# Reviewing a minibinder against BetI

An arginine in a loop of the target marks one end of this site, where a pair of binder phenylalanines rests against it. The target is BetI, an HTH-type transcriptional regulator from a Rhodospirillaceae bacterium, and the binder is a helical protein of 89 residues. All structures and binding effects here are computed predictions, not measurements.

Target sequence: MPKVGMEPVRRKQLIEATITSIHQDGFQDATVARISRRAGLSVGLVNHYFDGKDDLLEATMQTLVDMTLADVEAGIDPRDRPLDRLMGYMQGHFAPGQRSPEAISAWLSFYAQVSERESFSGIQAAFDQALFDLLRPILAELVAPNRVEGIAQTIVSLVYGLWLRHAHDPEGFDLDMIHAIAREYVHGVVVTPGQA

Starting binder: GLTPEEMFELLFSMETSPIIRFFSFFNRAAAEAADRLDNEEDFDEFSDLRKEMVKAQQAYSVDPGSEEALRRLGEKMAELQDFLLERVQ

The binder's second and third helices form most of the starting interface, which stretches from target R11 to that arginine, R79. Each variant is built on the running best and compared with it.

## E15Q and R50K

Taken as a whole, the E15Q/R50K variant may well bind far less tightly than the running best, and it has no reliable placement on the target. Glutamine gives up the salt bridge from binder E15 to target R11. Lysine keeps the charge of binder R50 but lacks the guanidinium group suited to hydrogen bonding with the backbone of target A74 and I76.

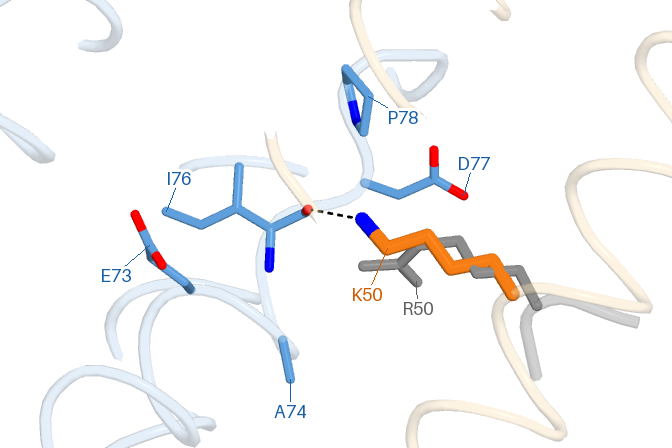
R50K near target A74 and I76, with the old side chain gray, the new one orange and target residues blue. Only one of the repeated predictions is pictured each time, with dashes for its possible hydrogen bonds; the text follows the consensus of the predictions, so the two can differ.

## I20L and R21I

With I20L and R21I, predicted association deteriorates sharply, leaving the docking uncertain. Binder I20 lies against target D66, M67 and A70, while binder R21 pairs with target D66. Leucine reshapes the first contact and isoleucine cannot form the salt bridge, so either could be responsible.

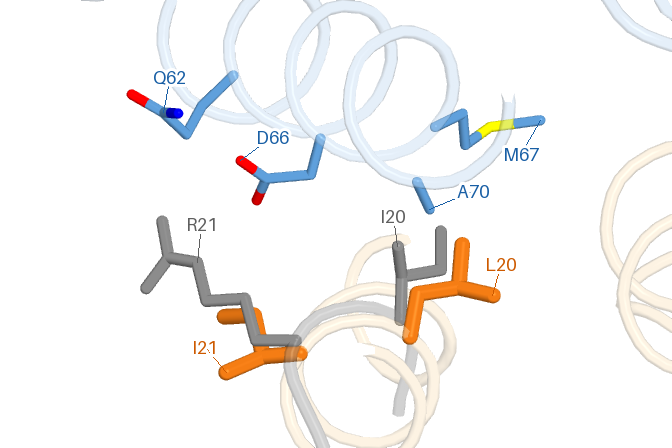
I20L and R21I laid onto the earlier pose, beside target D66, M67 and A70.

## F12Y, I20R, F43L and Q57H

Computed for F12Y, I20R, F43L and Q57H: much weaker binding, with no settled arrangement. Arginine brings a charge to the largely nonpolar patch at target M67 and A70, which may be costly. The variant also alters binder F43, which rests on target R79, and binder Q57, which hydrogen bonds to target D71.

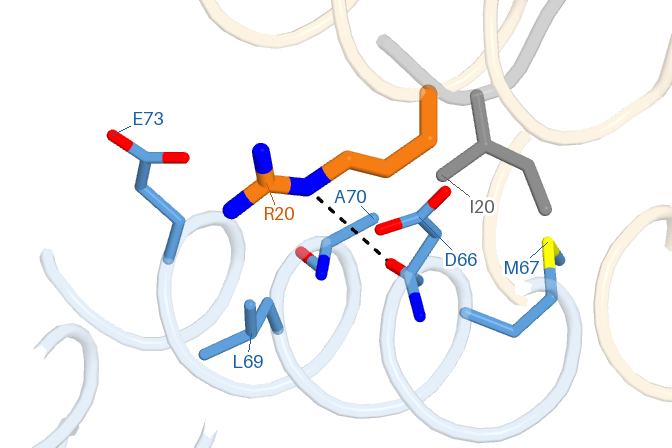
I20R beside target D66, M67 and A70.

## F23Y, A31Y, Q58N and P64E

Bearing F23Y, A31Y, Q58N and P64E, the binder is expected to bind far less strongly and finds no dependable pose. Tyrosine may be too large where binder A31 meets target P78, and glutamate may be a poor substitute for proline against target M67. Binder F23 and Q58 only graze the target.

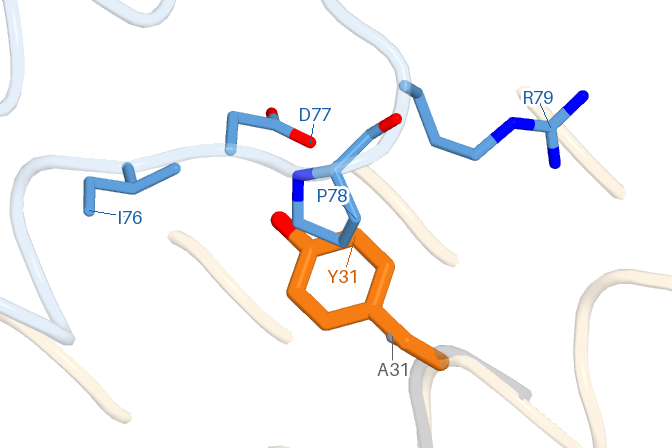
A31Y laid onto the earlier pose, near target P78 and R79.

## F23T, R28P, F46M and V62A

After F23T, R28P, F46M and V62A, predicted binding is much looser and the complex poorly defined. Proline removes the salt bridge to target E73 and could kink the second helix. The binder also loses an aromatic ring against target R79 and some bulk against target P96.

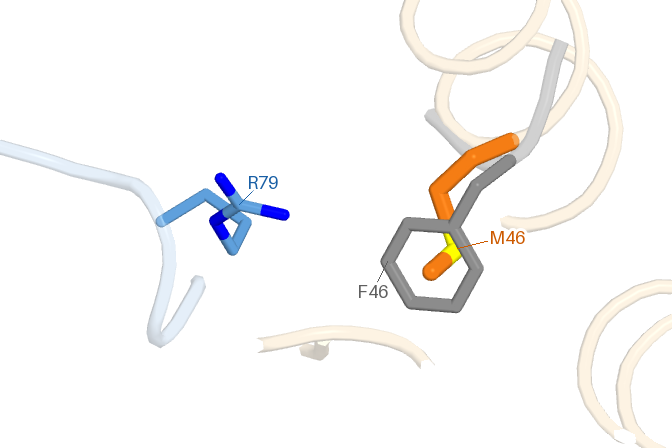
F46M laid onto the earlier pose, beside target R79.

## T16I, D38K, K55E and Q57K

Our model suggests that T16I, D38K, K55E and Q57K greatly hinder recognition, leaving no trustworthy pose. Binder T16 rests on target T63, and binder Q57 hydrogen bonds to target D71. The other replacements reverse charges at positions without steady target contact. The old contacts do not single out a cause.

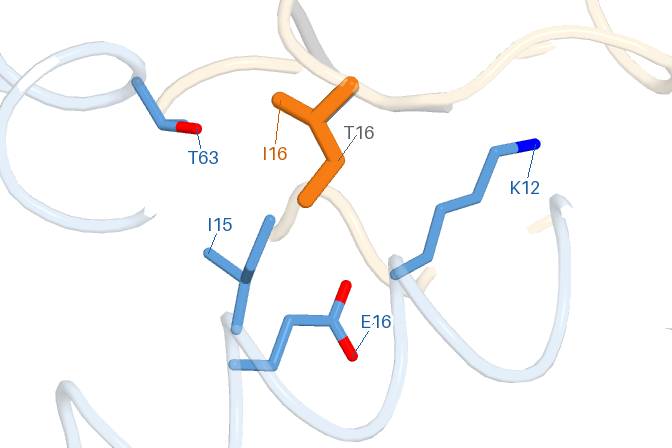
T16I among target K12, I15, E16 and T63.

## R28D, F43V, R50Y and S61G

The R28D/F43V/R50Y/S61G variant may well bind far less tightly, and its placement is unresolved. Aspartate puts a like charge where arginine paired with target E73. Tyrosine is unlikely to reproduce the hydrogen bonds of binder R50 to the target backbone, and valine offers target R79 less surface.

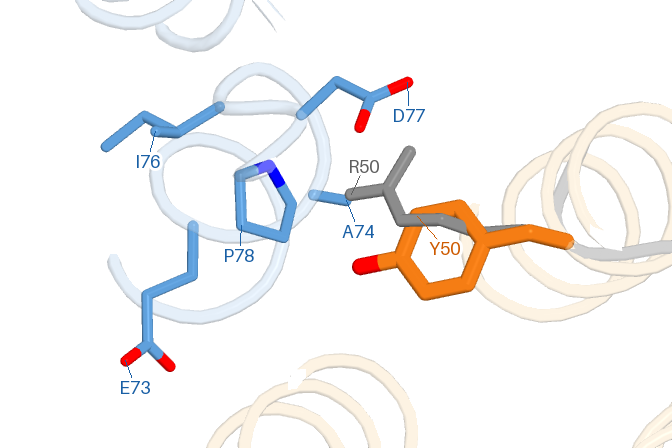
R50Y laid onto the earlier pose, near target A74, I76 and P78.

## F12H, R28L, A31P and D35R

With F12H, R28L, A31P and D35R, modelled association falls steeply and no clear pose emerges. Leucine cannot pair with target E73, proline may distort the helix facing target P78, and the new arginine could repel target R79. The starting design remains the running best.

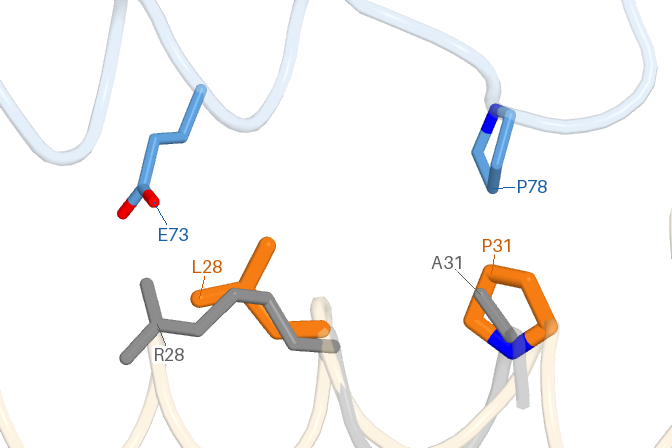
R28L and A31P laid onto the earlier pose, beside target E73 and P78.

## E15D, T16I, S24R and F43K

Computed for E15D, T16I, S24R and F43K: much tighter binding. Binder D15 keeps the salt bridge to target R11 and adds a hydrogen bond to the backbone of target K12. Binder I16 extends its packing from target T63 to K12, I15 and E16. Binder R24 trades a hydrogen bond for a salt bridge with target E73 and lies along target L69 and A70.

Binder K43 still rests on target R79 and gains a backbone hydrogen bond with it, while binder E40 and D44 now form salt bridges to that arginine. Broader packing and added charge pairing plausibly share the credit, and all four replacements are carried forward.

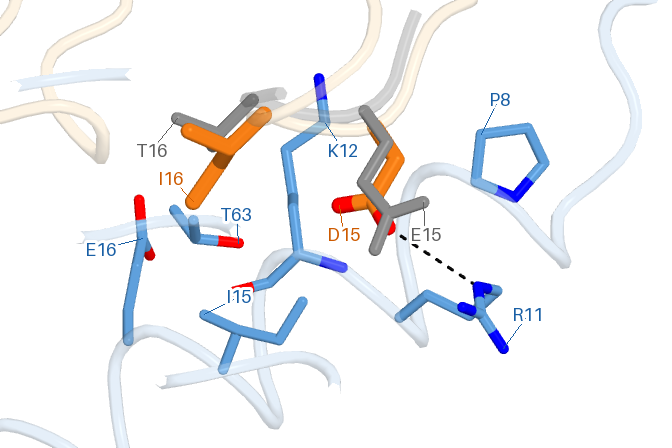
E15D and T16I beside target R11, K12, I15, E16 and T63.

## I20M and Q57L

Bearing I20M and Q57L, the binder is predicted to bind far less strongly, without a reliable pose. Methionine keeps a nonpolar side chain against target D66 and M67, whereas leucine cannot hydrogen bond to target D71. The latter looks the likelier cost, though neither is tested alone.

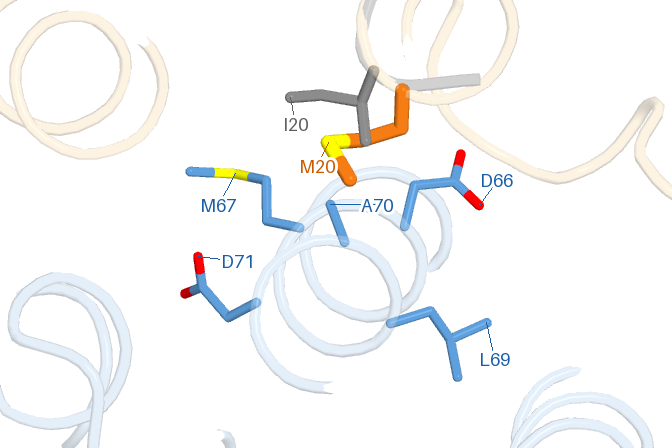
I20M laid onto the earlier pose, near target D66, M67 and A70.

## D15E and R24S

After D15E and R24S, which restore the starting residues, the binder is expected to bind more loosely. Glutamate still pairs with target R11 but loses the hydrogen bond to the backbone of target K12. Serine scarcely reaches target A70 and E73. At least one of D15 and R24 therefore appears to help the binder.

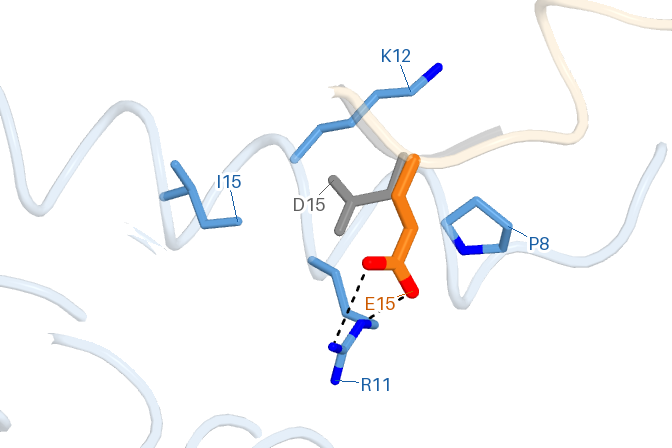
D15E beside target P8, R11 and K12.

## S13Y, M14F, I16R and S61M

Our model suggests that S13Y, M14F, I16R and S61M strongly hinder recognition. The new aromatics only brush the target around P8, and binder R16 no longer lies against target K12 or I15. Hydrogen bonds with target K12 disappear, as does the salt bridge from binder E40 to target R79. These losses apparently outweigh new packing on target M67.

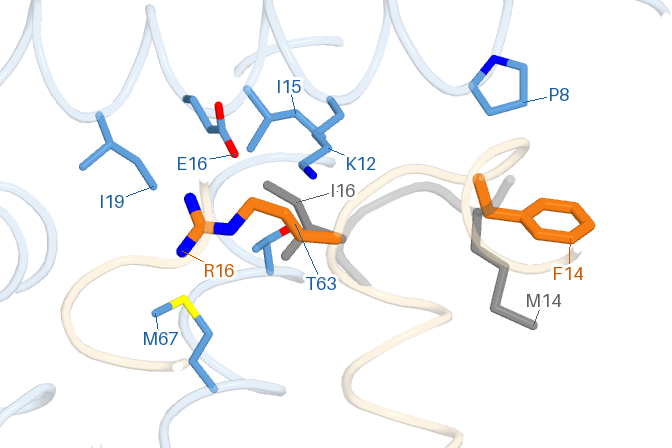
I16R and M14F near target P8, K12, E16, T63 and M67.

## I20M and A69L

The I20M/A69L variant may well bind far more tightly than the running best, and both replacements are kept. Binder M20 adds target A70 to its contacts with D66 and M67, perhaps because a flexible chain follows that surface well. Binder L69, in the fourth helix, has no steady target contact, so any contribution is presumably indirect. This result also points toward Q57L as the problem in the earlier pairing with I20M.

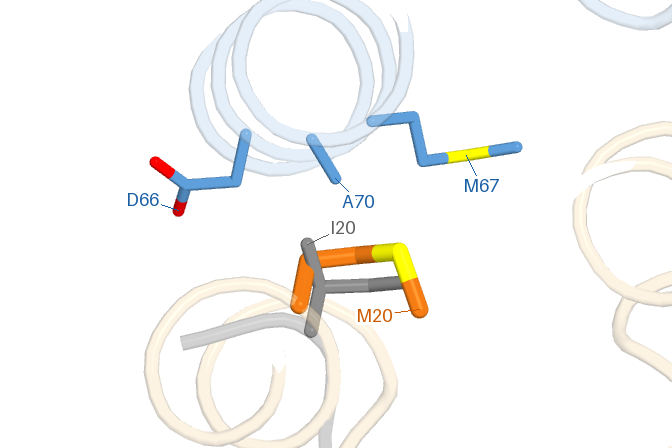
I20M against target D66, M67 and A70.

## I16S and S61Q

With I16S and S61Q, predicted association deteriorates greatly and the docking becomes uncertain. Serine is probably too small and polar to replace isoleucine against target K12, E16, T63 and M67. Glutamine adds bulk at a marginal contact near target M67 and D71 and may share the blame.

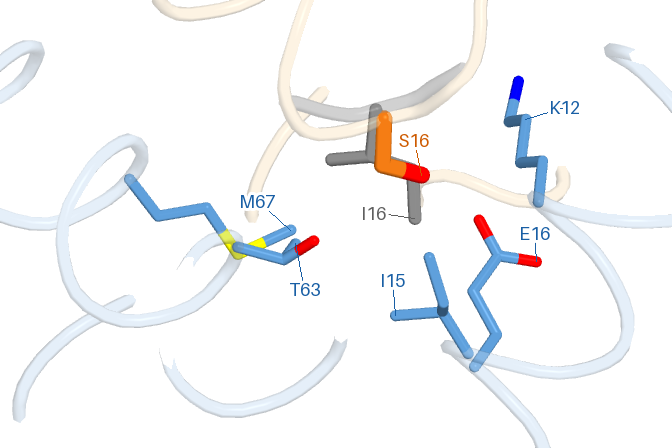
I16S among target K12, E16, T63 and M67.

## P18G and K55A

Computed for P18G and K55A: tighter binding, so both are carried forward. Neither position steadily touches the target before or after, and direct contacts do not explain the gain. A small adjustment of the helices is possible: binder F46 now rests on target R79 and binder R50 also reaches the backbone of target E73, while some packing elsewhere is lost.

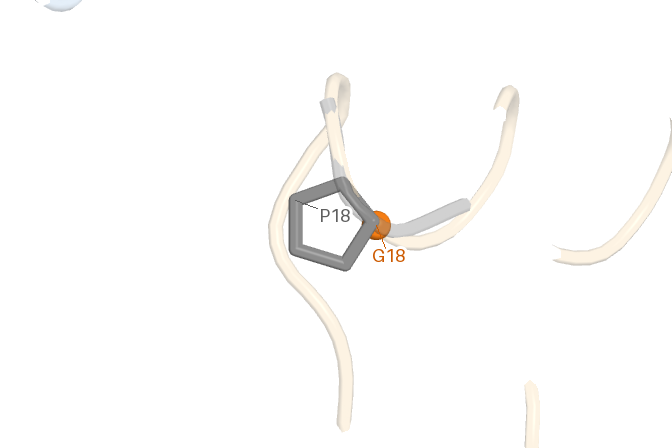
P18G, with no target residue close enough to be drawn.

## R24F and S61E

Bearing R24F and S61E, the binder is expected to bind less strongly. Phenylalanine lies against target L69, E73 and L134 but forfeits the salt bridge to E73. Glutamate touches target M67 while placing a like charge near target D71. The added packing seems not to repay these electrostatic costs.

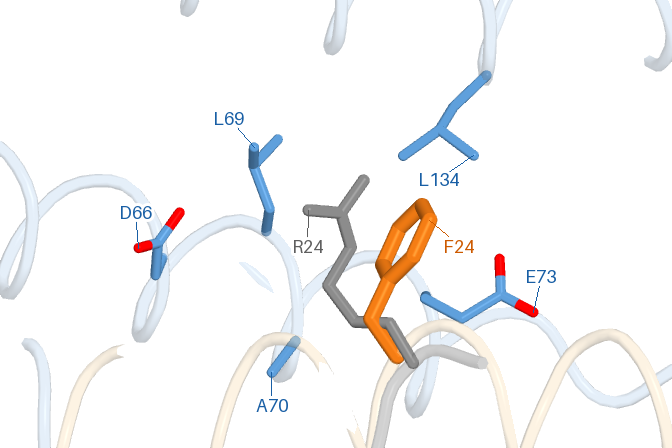
R24F beside target L69, E73 and L134.

## R28F and R50T

After R28F and R50T, predicted binding is far looser. Neither new side chain keeps a steady target contact. The salt bridge from binder R28 to target E73 is gone, along with the hydrogen bonds from binder R50 to the backbone of target E73, A74 and I76 and its packing on target P78.

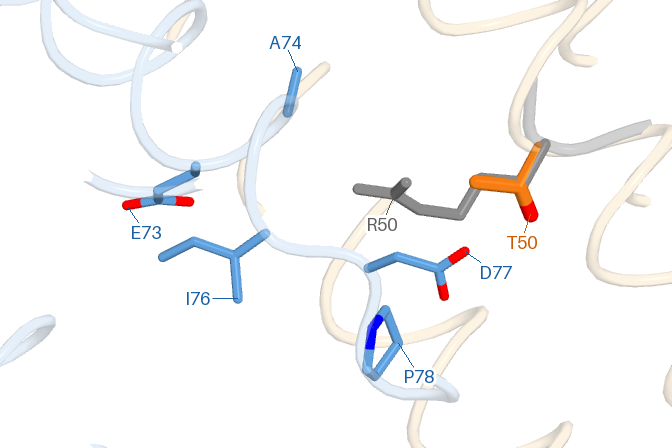
R50T near target E73, A74, I76 and P78.

## The final design

The best design overall carries E15D, T16I, P18G, I20M, S24R, F43K, K55A and A69L. It is predicted to bind far better than the start, through a confidently modelled interface.

Final binder: GLTPEEMFELLFSMDISGIMRFFRFFNRAAAEAADRLDNEEDKDEFSDLRKEMVAAQQAYSVDPGSEELLRRLGEKMAELQDFLLERVQ

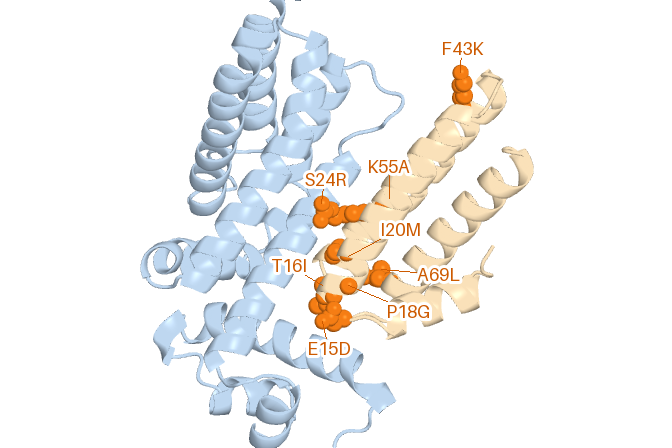
The final complex, with the target pale blue, the binder pale orange and side chains that differ from the start as orange spheres.

## What this target wants

The predictions favor a nonpolar core with matched charges around it, although every variant combines replacements and individual preferences remain inferences. Binder I16 and M20 cover the patch around target T63, M67 and A70. Binder R21 pairs with target D66, and binder R24 and R28 with target E73. Binder R50 supplies a long hydrogen bond donor to the target backbone from E73 to I76, and binder Q57 a polar partner for target D71.

At the ends of the site, the predictions favor acids: binder D15 for target R11, and binder E40 and D44 for target R79, with binder K43 and F46 resting against that arginine.

They disfavor variants that remove the arginines at binder positions 21, 24, 28 or 50, put serine or arginine at 16, or put arginine at 20. Proline at binder position 28 or 31, leucine at 57 and an acid near target D71 are also best avoided.